How do you get a small protein to grip a patch of mostly greasy helices when polar and charged side chains are scattered through it? The binder has to cover leucines, a methionine and aromatic rings, while offering a partner, or access to water, to threonines, aspartates and an arginine. That is the problem posed by our site on TsaB, a bacterial tRNA threonylcarbamoyladenosine biosynthesis protein.

Here is the target sequence: MFLFINTARKNKIEVALFDINKNNKIKILNKMTSRAKSDKLLIIIDKLLQKEKASLGKLKRIFVVNGPGPFTAVRMAIATANTLAYGLNIPVRGVKFEKNKNIENLIKFYCQPLKDMKIKKYVKPREDFDFYSKFK

And here is the starting design, a 79-residue minibinder: MSLEEAFELARKMIKLFEIIKGDEDDPVEREKIEKAFDIMENPENLEEELEDLVEFVEEHFPEKLEKVREVADEIRELA

A model of the two together, with the target as the first chain:
């Protein structure tokens, strides 16, 4: 079971629990989209996990969108993901935000195949683009 | 640690960053906030990074130092 976190879409929190089968097919177990600021992220993740408590196998990896996107929202999501991954002793991986992809397509395109992914213990923000800088 | 303990650690880490957070529209404050986030980049070095963060806050945000120290001590008790 895997956790996906995205706060790069302005004024939205998008989170999902998903599985990947042996054929690299994505199964969305639960998802939540909320109009909320990033200070609500942990509350929304907790609600997402509560719905799946009976099937709580170990979280195996966390995926967090690390940009481009709003500075504070993205950095707080990264800090949340890195800290949860550290406490649970699981890998974490960055995902590129693309405004034209919904949550399911971001997962489908960027969270597989697992075998080709390096194991990382923390994620950094993306440095190649910052939406906030472009509009100043 | 347990899922519950990992959530509590995450709450404390977010509280630290919210105490330090300034106006993100101000380029000077944004640069300081970015540096504070970078200090806490790799949670495996948490004790050293907490010490570095407290020194950074003492130099750049002395009015926030007491609150940051309190939360840093709470994090040390969890870890």
């Amino acid at each position: 079971m895997f956790l996906f976190i995205n706060t790069a879409r302005k004024n939205k929190i998008e989170v999902a629990l998903f599985d990947i089968n042996k054929n690299n097919k994505i199964k969305i177990l639960n998802k939540m989209t909320s109009r909320a600021k990033s200070d609500k992220l942990l509350i929304i993740i907790d609600k997402l996990l509560q719905k799946e408590k009976a099937s709580l196998g170990k979280l195996k990896r966390i995926f967090v969108v690390n940009g481009p996107g709003p500075f504070t929202a993205v950095r707080m999501a990264i800090a949340t993901a890195n800290t949860l991954a550290y406490g649970l002793n699981i890998p974490v991986r960055g995902v590129k935000f693309e405004k034209n992809k919904n949550i399911e397509n971001l997962i489908k395109f960027y969270c597989q195949p697992l075998k080709d992914m390096k194991i990382k213990k923390y994620v950094k923000p993306r440095e190649d683009f910052d939406f906030y800088s472009k509009f100043k | 640690m347990s899922l519950e303990e990992a959530f509590e650690l995450a709450r404390k880490m977010i509280k630290l960053f919210e105490i330090i957070k300034g106006d993100e529209d101000d380029p000077v404050e944004r640069e300081k906030i970015e540096k504070a986030f970078d200090i806490m980049e790799n949670p495996e070095n948490l004790e050293e990074e907490l010490e570095d963060l407290v020194e950074f806050v003492e130099e750049h945000f002395p009015e926030k130092l007491e609150k940051v120290r309190e939360v840093a001590d709470e994090i040390r008790e969890l870890a």

Every structure here is a model, and every effect on binding comes from a computed score for the interface, not from an experiment.

At the outset, the binder's first helix lies along the target's Leu42, Met76, Thr83 and Leu88. Its second helix meets the target's Phe71 and Arg75, and the following loop reaches the target's Tyr86 and Lys121. A script chooses the mutations, always in the binder, and builds each candidate from the best design so far.

We begin with Phe17→Ile in the first helix, and computed binding stays about level. The phenylalanine rests against the target's Met76 and Ala79, whereas isoleucine only grazes Met76. The contacts don't explain why that loss is tolerated. We stay with the starting design.

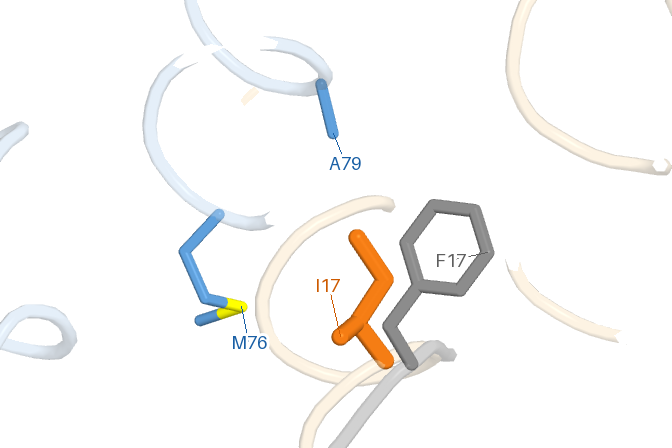
Phe17→Ile is shown with the old side chain in gray, the new one in orange, and the target's Met76 and Ala79 in blue. Here and below, any dashes link polar atoms that lie close in one sampled model; the text goes by what most predictions agree on, which may be fewer bonds.

The next candidate pairs Ile33→Met with Glu41→Met, both in the second helix, and the modelled interaction gets stronger. Position 33 touches the target's Phe71 either way. Position 41 changes partners, giving up the target's Tyr122 and a salt bridge to Lys124 to lie against Arg75, Ile78 and Pro125. Meanwhile, the binder's Glu34 replaces its Asp38 in a salt bridge with the target's Arg75. A flexible, nonpolar methionine plausibly suits that patch, but we can't divide the credit. Both mutations are carried forward.

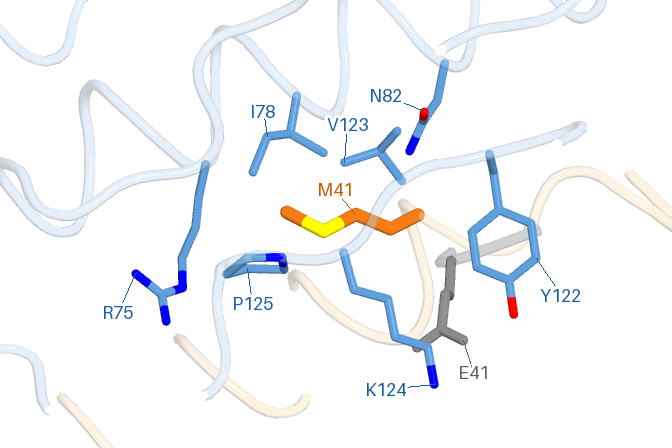
Glu41→Met is shown among target residues including Arg75, Ile78, Tyr122, Lys124 and Pro125.

Lys21→Ser, in the loop after the first helix, is predicted to be harmless, though no help. Lysine leans on the target's Thr72, and the shorter serine hardly reaches it, so that contact seems to be worth little. Lysine stays.

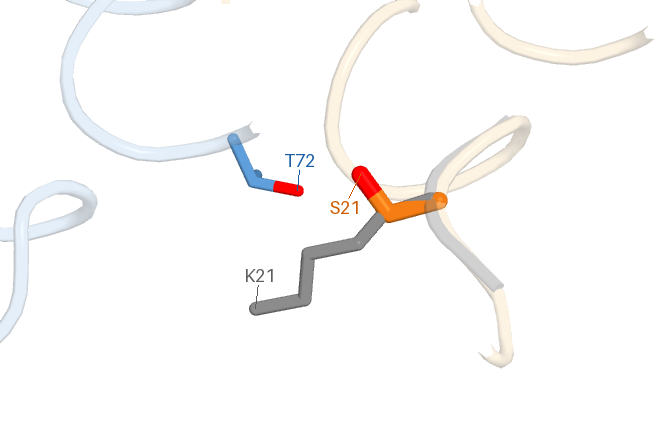
Lys21→Ser appears beside the target's Thr72.

Now we reverse a charge in the first helix with Glu18→Lys, and the score hardly moves. Glutamate touches the target's Met76 and sits close to its negatively charged Asp39. Lysine forms a salt bridge with Asp39 but loses Met76. Perhaps these changes cancel, or perhaps water screens the charges. The mutation isn't kept.

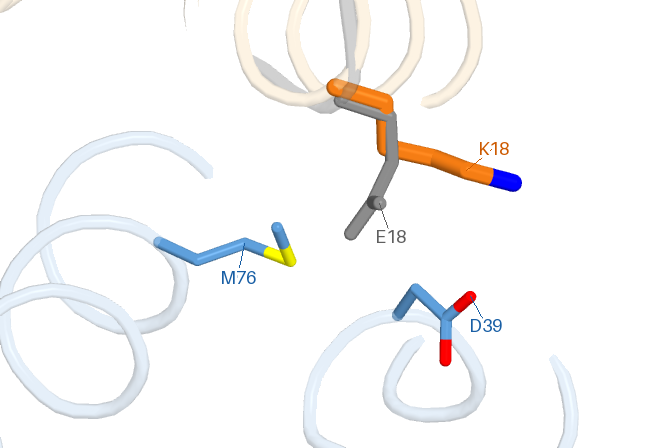
Glu18→Lys is drawn with the target's Asp39 and Met76.

With Leu46→Phe, in the third helix, computed binding is essentially unchanged. Leucine only brushes the target's Tyr86, and phenylalanine finds no lasting partner, as we might expect at the fringe of an interface. We keep leucine.

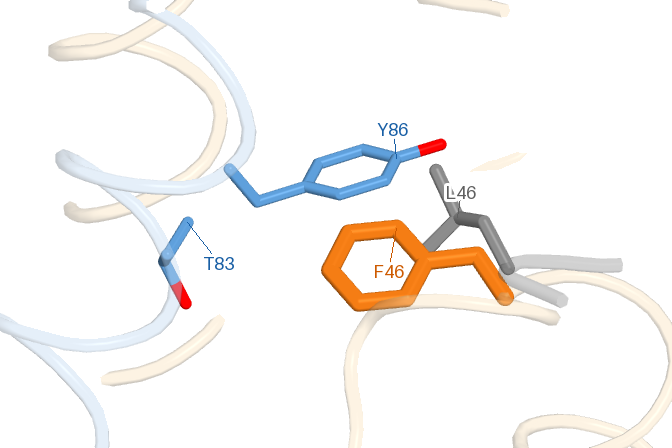
Leu46→Phe is shown with the target's Thr83 and Tyr86.

Arg30→Ile and Phe37→Gly come together in the second helix, and the modelled interaction gets weaker. Isoleucine still touches the target's Phe71, but loses arginine's salt bridge to Asp130 and hydrogen bond to Ser133. Glycine gives up the ring that lay against the target's Phe71 and Arg75, and it also tends to loosen helices. Either mutation could be responsible, and both are dropped.

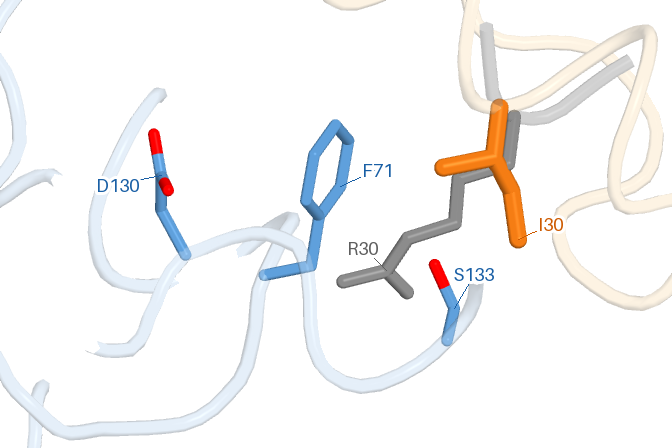
Arg30→Ile appears with the target's Phe71, Asp130 and Ser133.

A candidate with two loop mutations, Met1→Val and Asp25→Pro, is inferior by the score. Valine keeps contact with the target's Gly87 and adds a hydrogen bond between their backbones, while position 25 has no stable contact before or after. Elsewhere, however, the binder's Lys21, Glu24 and Arg30 lose contacts around the target's Phe71 and Thr72. Proline may be reshaping that loop, though it isn't tested alone. Neither mutation is kept.

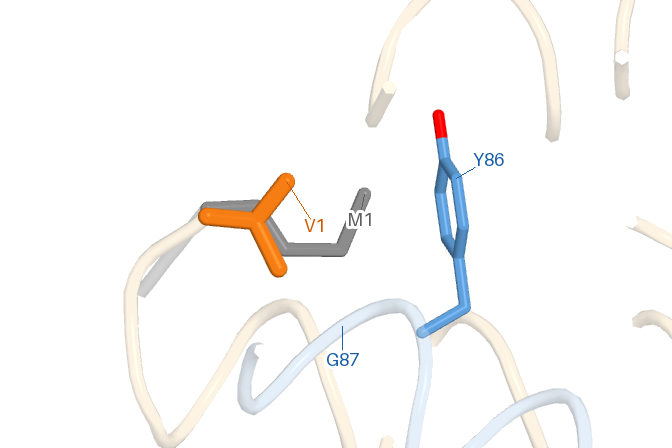
Met1→Val is drawn beside the target's Tyr86 and Gly87.

Leu46→Ala makes no real difference to computed binding. The faint touch on the target's Tyr86 disappears, just as it did with phenylalanine. Since larger and smaller residues fare alike, this position probably contributes little, and it remains leucine.

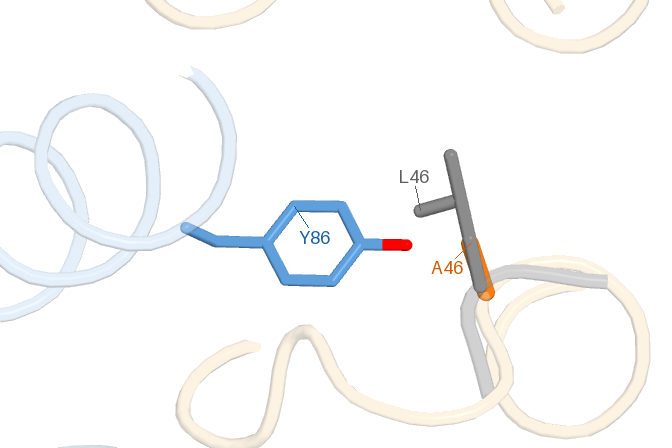
Leu46→Ala is shown with the target's Tyr86.

Back in the first helix, Phe7→Val is predicted to be harmless. The ring sits against the target's Leu42, Asp46 and Leu56, while valine merely skims Leu42, Leu56 and Leu84. New contacts elsewhere, such as the binder's Met41 on the target's Ala79, might compensate, but the explanation isn't clear. With no gain, phenylalanine stays.

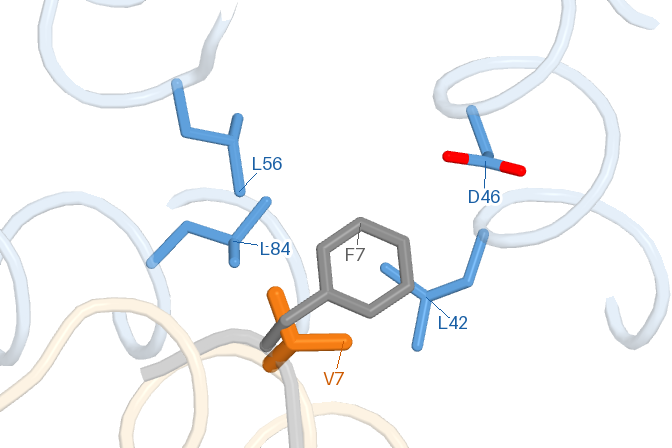
Phe7→Val appears among the target's Leu42, Asp46, Leu56 and Leu84.

Combining Leu3→Ile with Met33→Tyr leaves the modelled interaction about as strong as before. In the first helix, position 3 keeps the target's Leu56 and trades Leu88 for Gly57. In the second, tyrosine keeps the target's Phe71 and adds Arg75, while the binder's Phe17 loses its own contact with that arginine. It looks like an even exchange, and neither mutation goes forward.

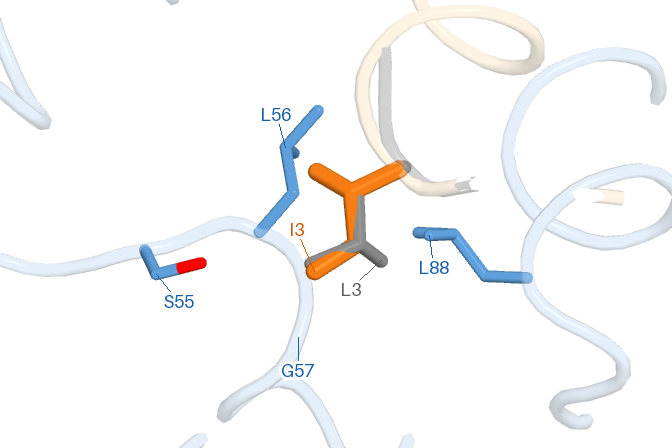
Leu3→Ile is drawn with the target's Ser55, Leu56, Gly57 and Leu88.

When Ile14→Gly is paired with Glu24→Arg, computed binding goes down. From the first helix, isoleucine covers the target's Leu42 and Met76, and glycine has no side chain to do so. In the loop, glutamate's contact with the target's Phe71 gives way to a glancing one between arginine and the target's Thr72. The salt bridge from the binder's Glu34 to the target's Arg75 goes too. Lost nonpolar cover is a reasonable suspect, but the effects can't be separated. We discard both.

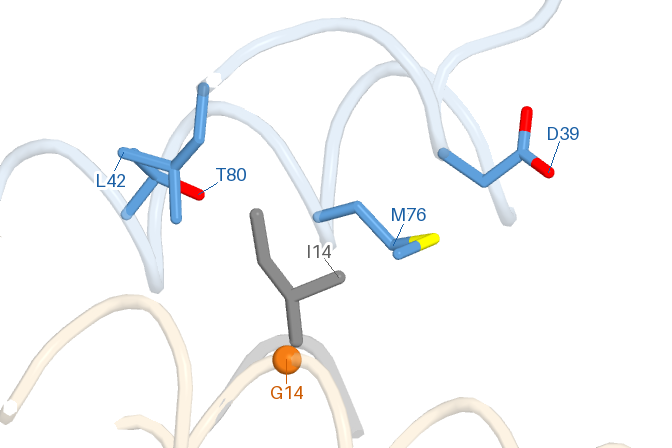
Ile14→Gly is shown with the target's Asp39, Leu42, Met76 and Thr80.

Phe7→Trp, on its own, is superior by the score. Tryptophan retains the contacts with the target's Leu42, Asp46 and Leu56, and also reaches Ile45. Remember that valine did about as well as phenylalanine, so the benefit doesn't rise smoothly with size. More likely, the double ring covers surface that neither of them covers well. Trp7 joins the best design so far.

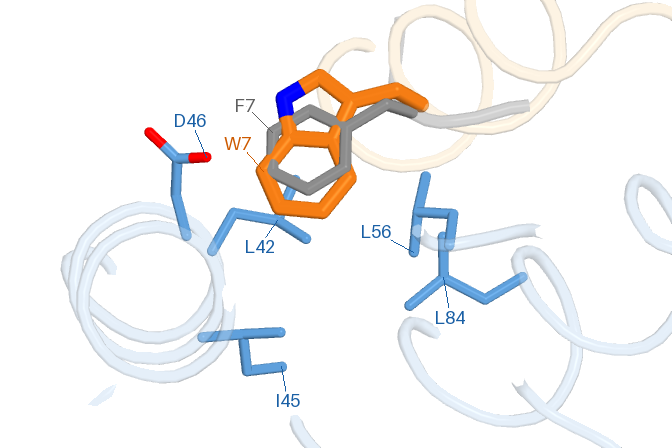
Phe7→Trp appears among the target's Leu42, Ile45, Asp46, Leu56 and Leu84.

Glu18→Gln is neutral by the score. Glutamine preserves the contacts with the target's Asp39 and Met76 while removing the negative charge beside that aspartate. This is a fairly clean comparison, and it suggests that the apparent repulsion costs little. Glutamate remains.

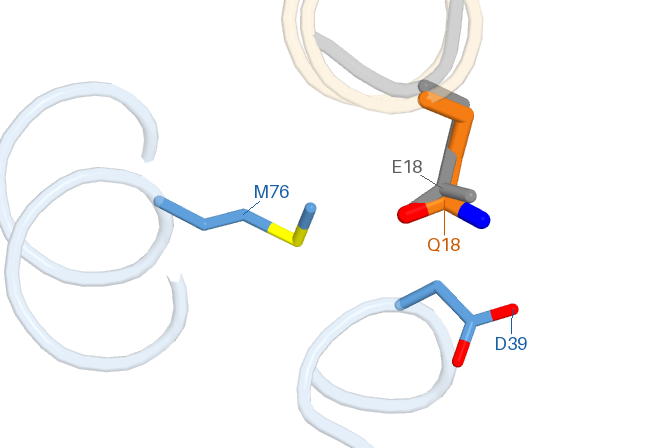
Glu18→Gln is drawn beside the target's Asp39 and Met76.

In the second helix, Glu34→Val is predicted to be harmful. Both side chains touch the target's Phe71, but only glutamate can form the salt bridge with its Arg75. The simplest inference is that this charge pair matters, although valine's poorer fit to a helix could contribute. We keep Glu34.

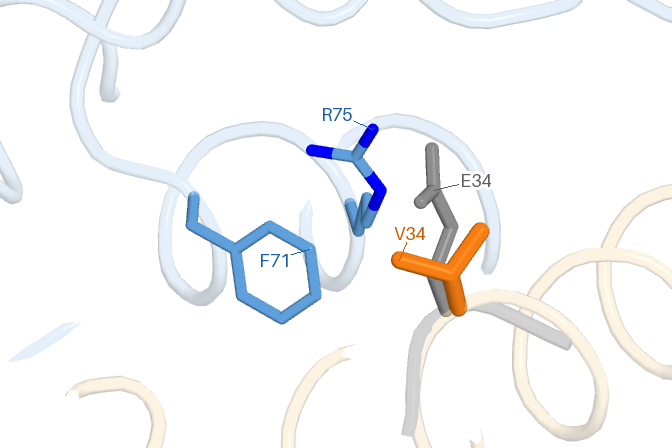
Glu34→Val is shown with the target's Phe71 and Arg75.

With Met13→Lys, in the first helix, computed binding goes up. Methionine simply rests on the target's Thr83, whereas lysine makes a hydrogen bond to it. Giving that threonine a polar partner may explain the gain, though contacts also shift near the start of the binder, where Met1 picks up the target's Tyr86. Lys13 is carried forward.

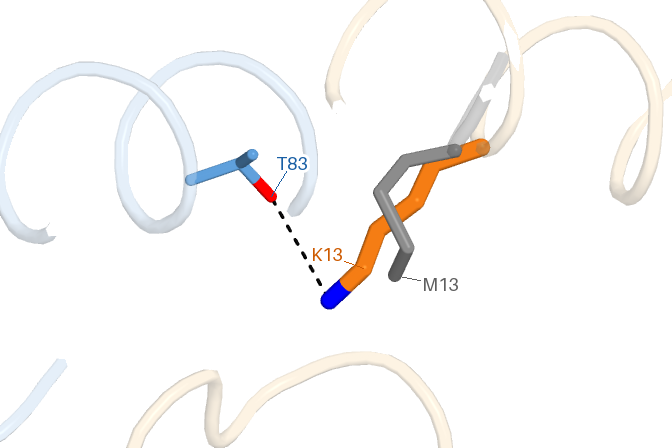
Met13→Lys appears beside the target's Thr83.

Glu18→Val neither strengthens nor weakens the modelled interaction appreciably, and isn't adopted. Valine stays against the target's Asp39 without the like charge, and lets go of Met76. So negative, positive, polar and nonpolar residues all fare about the same here.

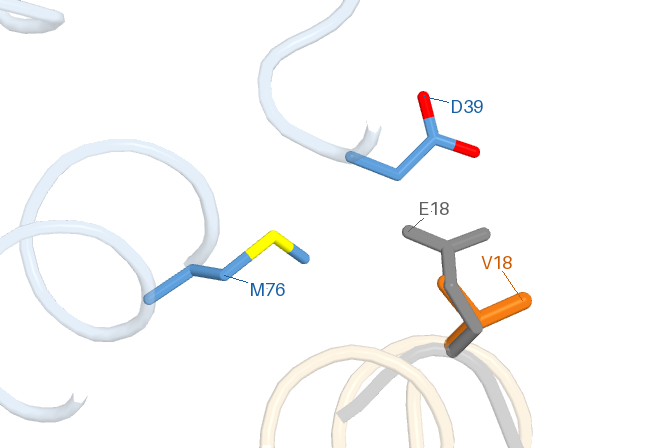
Glu18→Val is drawn with the target's Asp39 and Met76.

Trp7→Leu makes the modelled interaction weaker. Where tryptophan spans the target's Leu42, Ile45, Asp46 and Leu56, leucine holds on to Leu56 alone. Being greasy apparently isn't enough to match the reach of the broad ring, so tryptophan stays.

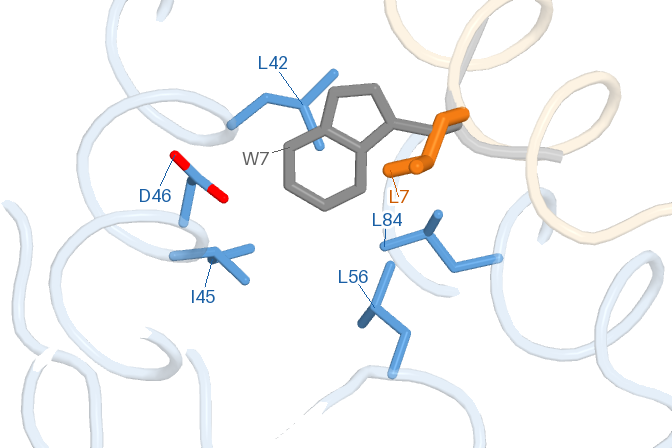
Trp7→Leu is shown among the target's Leu42, Ile45, Asp46, Leu56 and Leu84.

For Glu44→Trp, in the loop after the second helix, computed binding holds steady. Both residues lie against the target's Tyr86 and Lys121. The salt bridge to Lys121 and a backbone hydrogen bond to Tyr86 give way to a hydrogen bond with the backbone of Lys121. That seems a fair trade, and we keep glutamate.

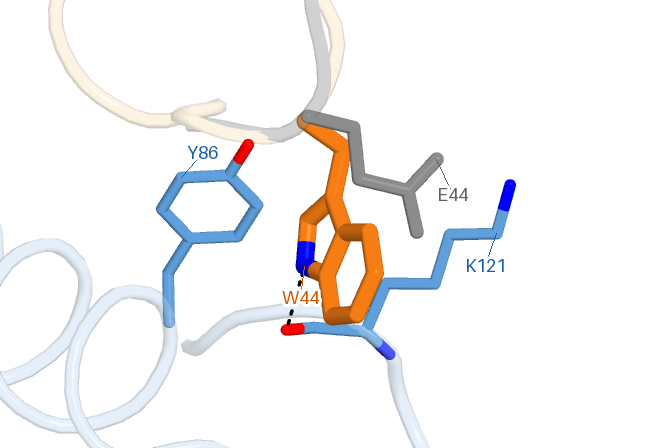
Glu44→Trp appears with the target's Tyr86 and Lys121.

Phe17→Ile comes up again, now in the updated design, and is again predicted to be harmless. The ring touches the target's Arg75, Met76 and Ala79, and isoleucine retains only Met76. A new salt bridge from the binder's Arg30 to the target's Asp128 might offset this, but the repeated result suggests the ring is dispensable. The mutation isn't retained.

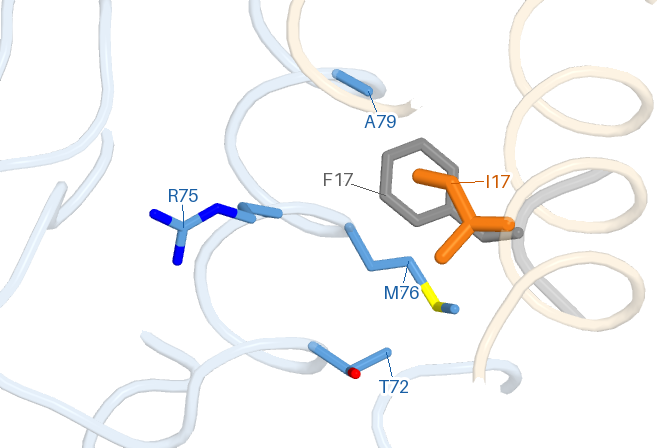
Phe17→Ile is drawn with the target's Thr72, Arg75, Met76 and Ala79.

The best design overall therefore carries Phe7→Trp, Met13→Lys, Ile33→Met and Glu41→Met. It is far superior to the starting design by the score, and its interface is predicted with confidence.

Here is its sequence: MSLEEAWELARKKIKLFEIIKGDEDDPVEREKMEKAFDIMMNPENLEEELEDLVEFVEEHFPEKLEKVREVADEIRELA

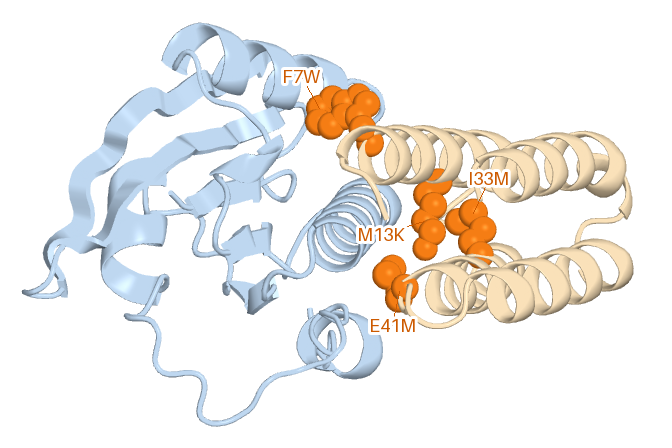
The whole final complex shows the target in pale blue and the binder in pale orange, with side chains that differ from the start as orange spheres.

So what does this target want from a binder? On the first helix, the predictions favor tryptophan at position 7, spread across the target's Leu42, Ile45 and Leu56, and a hydrogen bond donor such as lysine at 13, facing the target's Thr83. On the second, they favor glutamate at 34, paired with the target's Arg75. Each of those preferences rests on a single mutation. Methionines at 33 and 41 are favored as a pair, one against the target's Phe71 and the other reaching its Ile78.

The predictions are largely indifferent to the substitutions tried at binder positions 17, 18, 21, 44 and 46, even when a salt bridge is made or broken. They argue against trading Trp7 for leucine or Glu34 for valine. More tentatively, because the mutations came in pairs, they favor keeping substantial nonpolar side chains at 14 and 37 and arginine at 30, and avoiding glycine in the contact helices, arginine at 24 and proline at 25.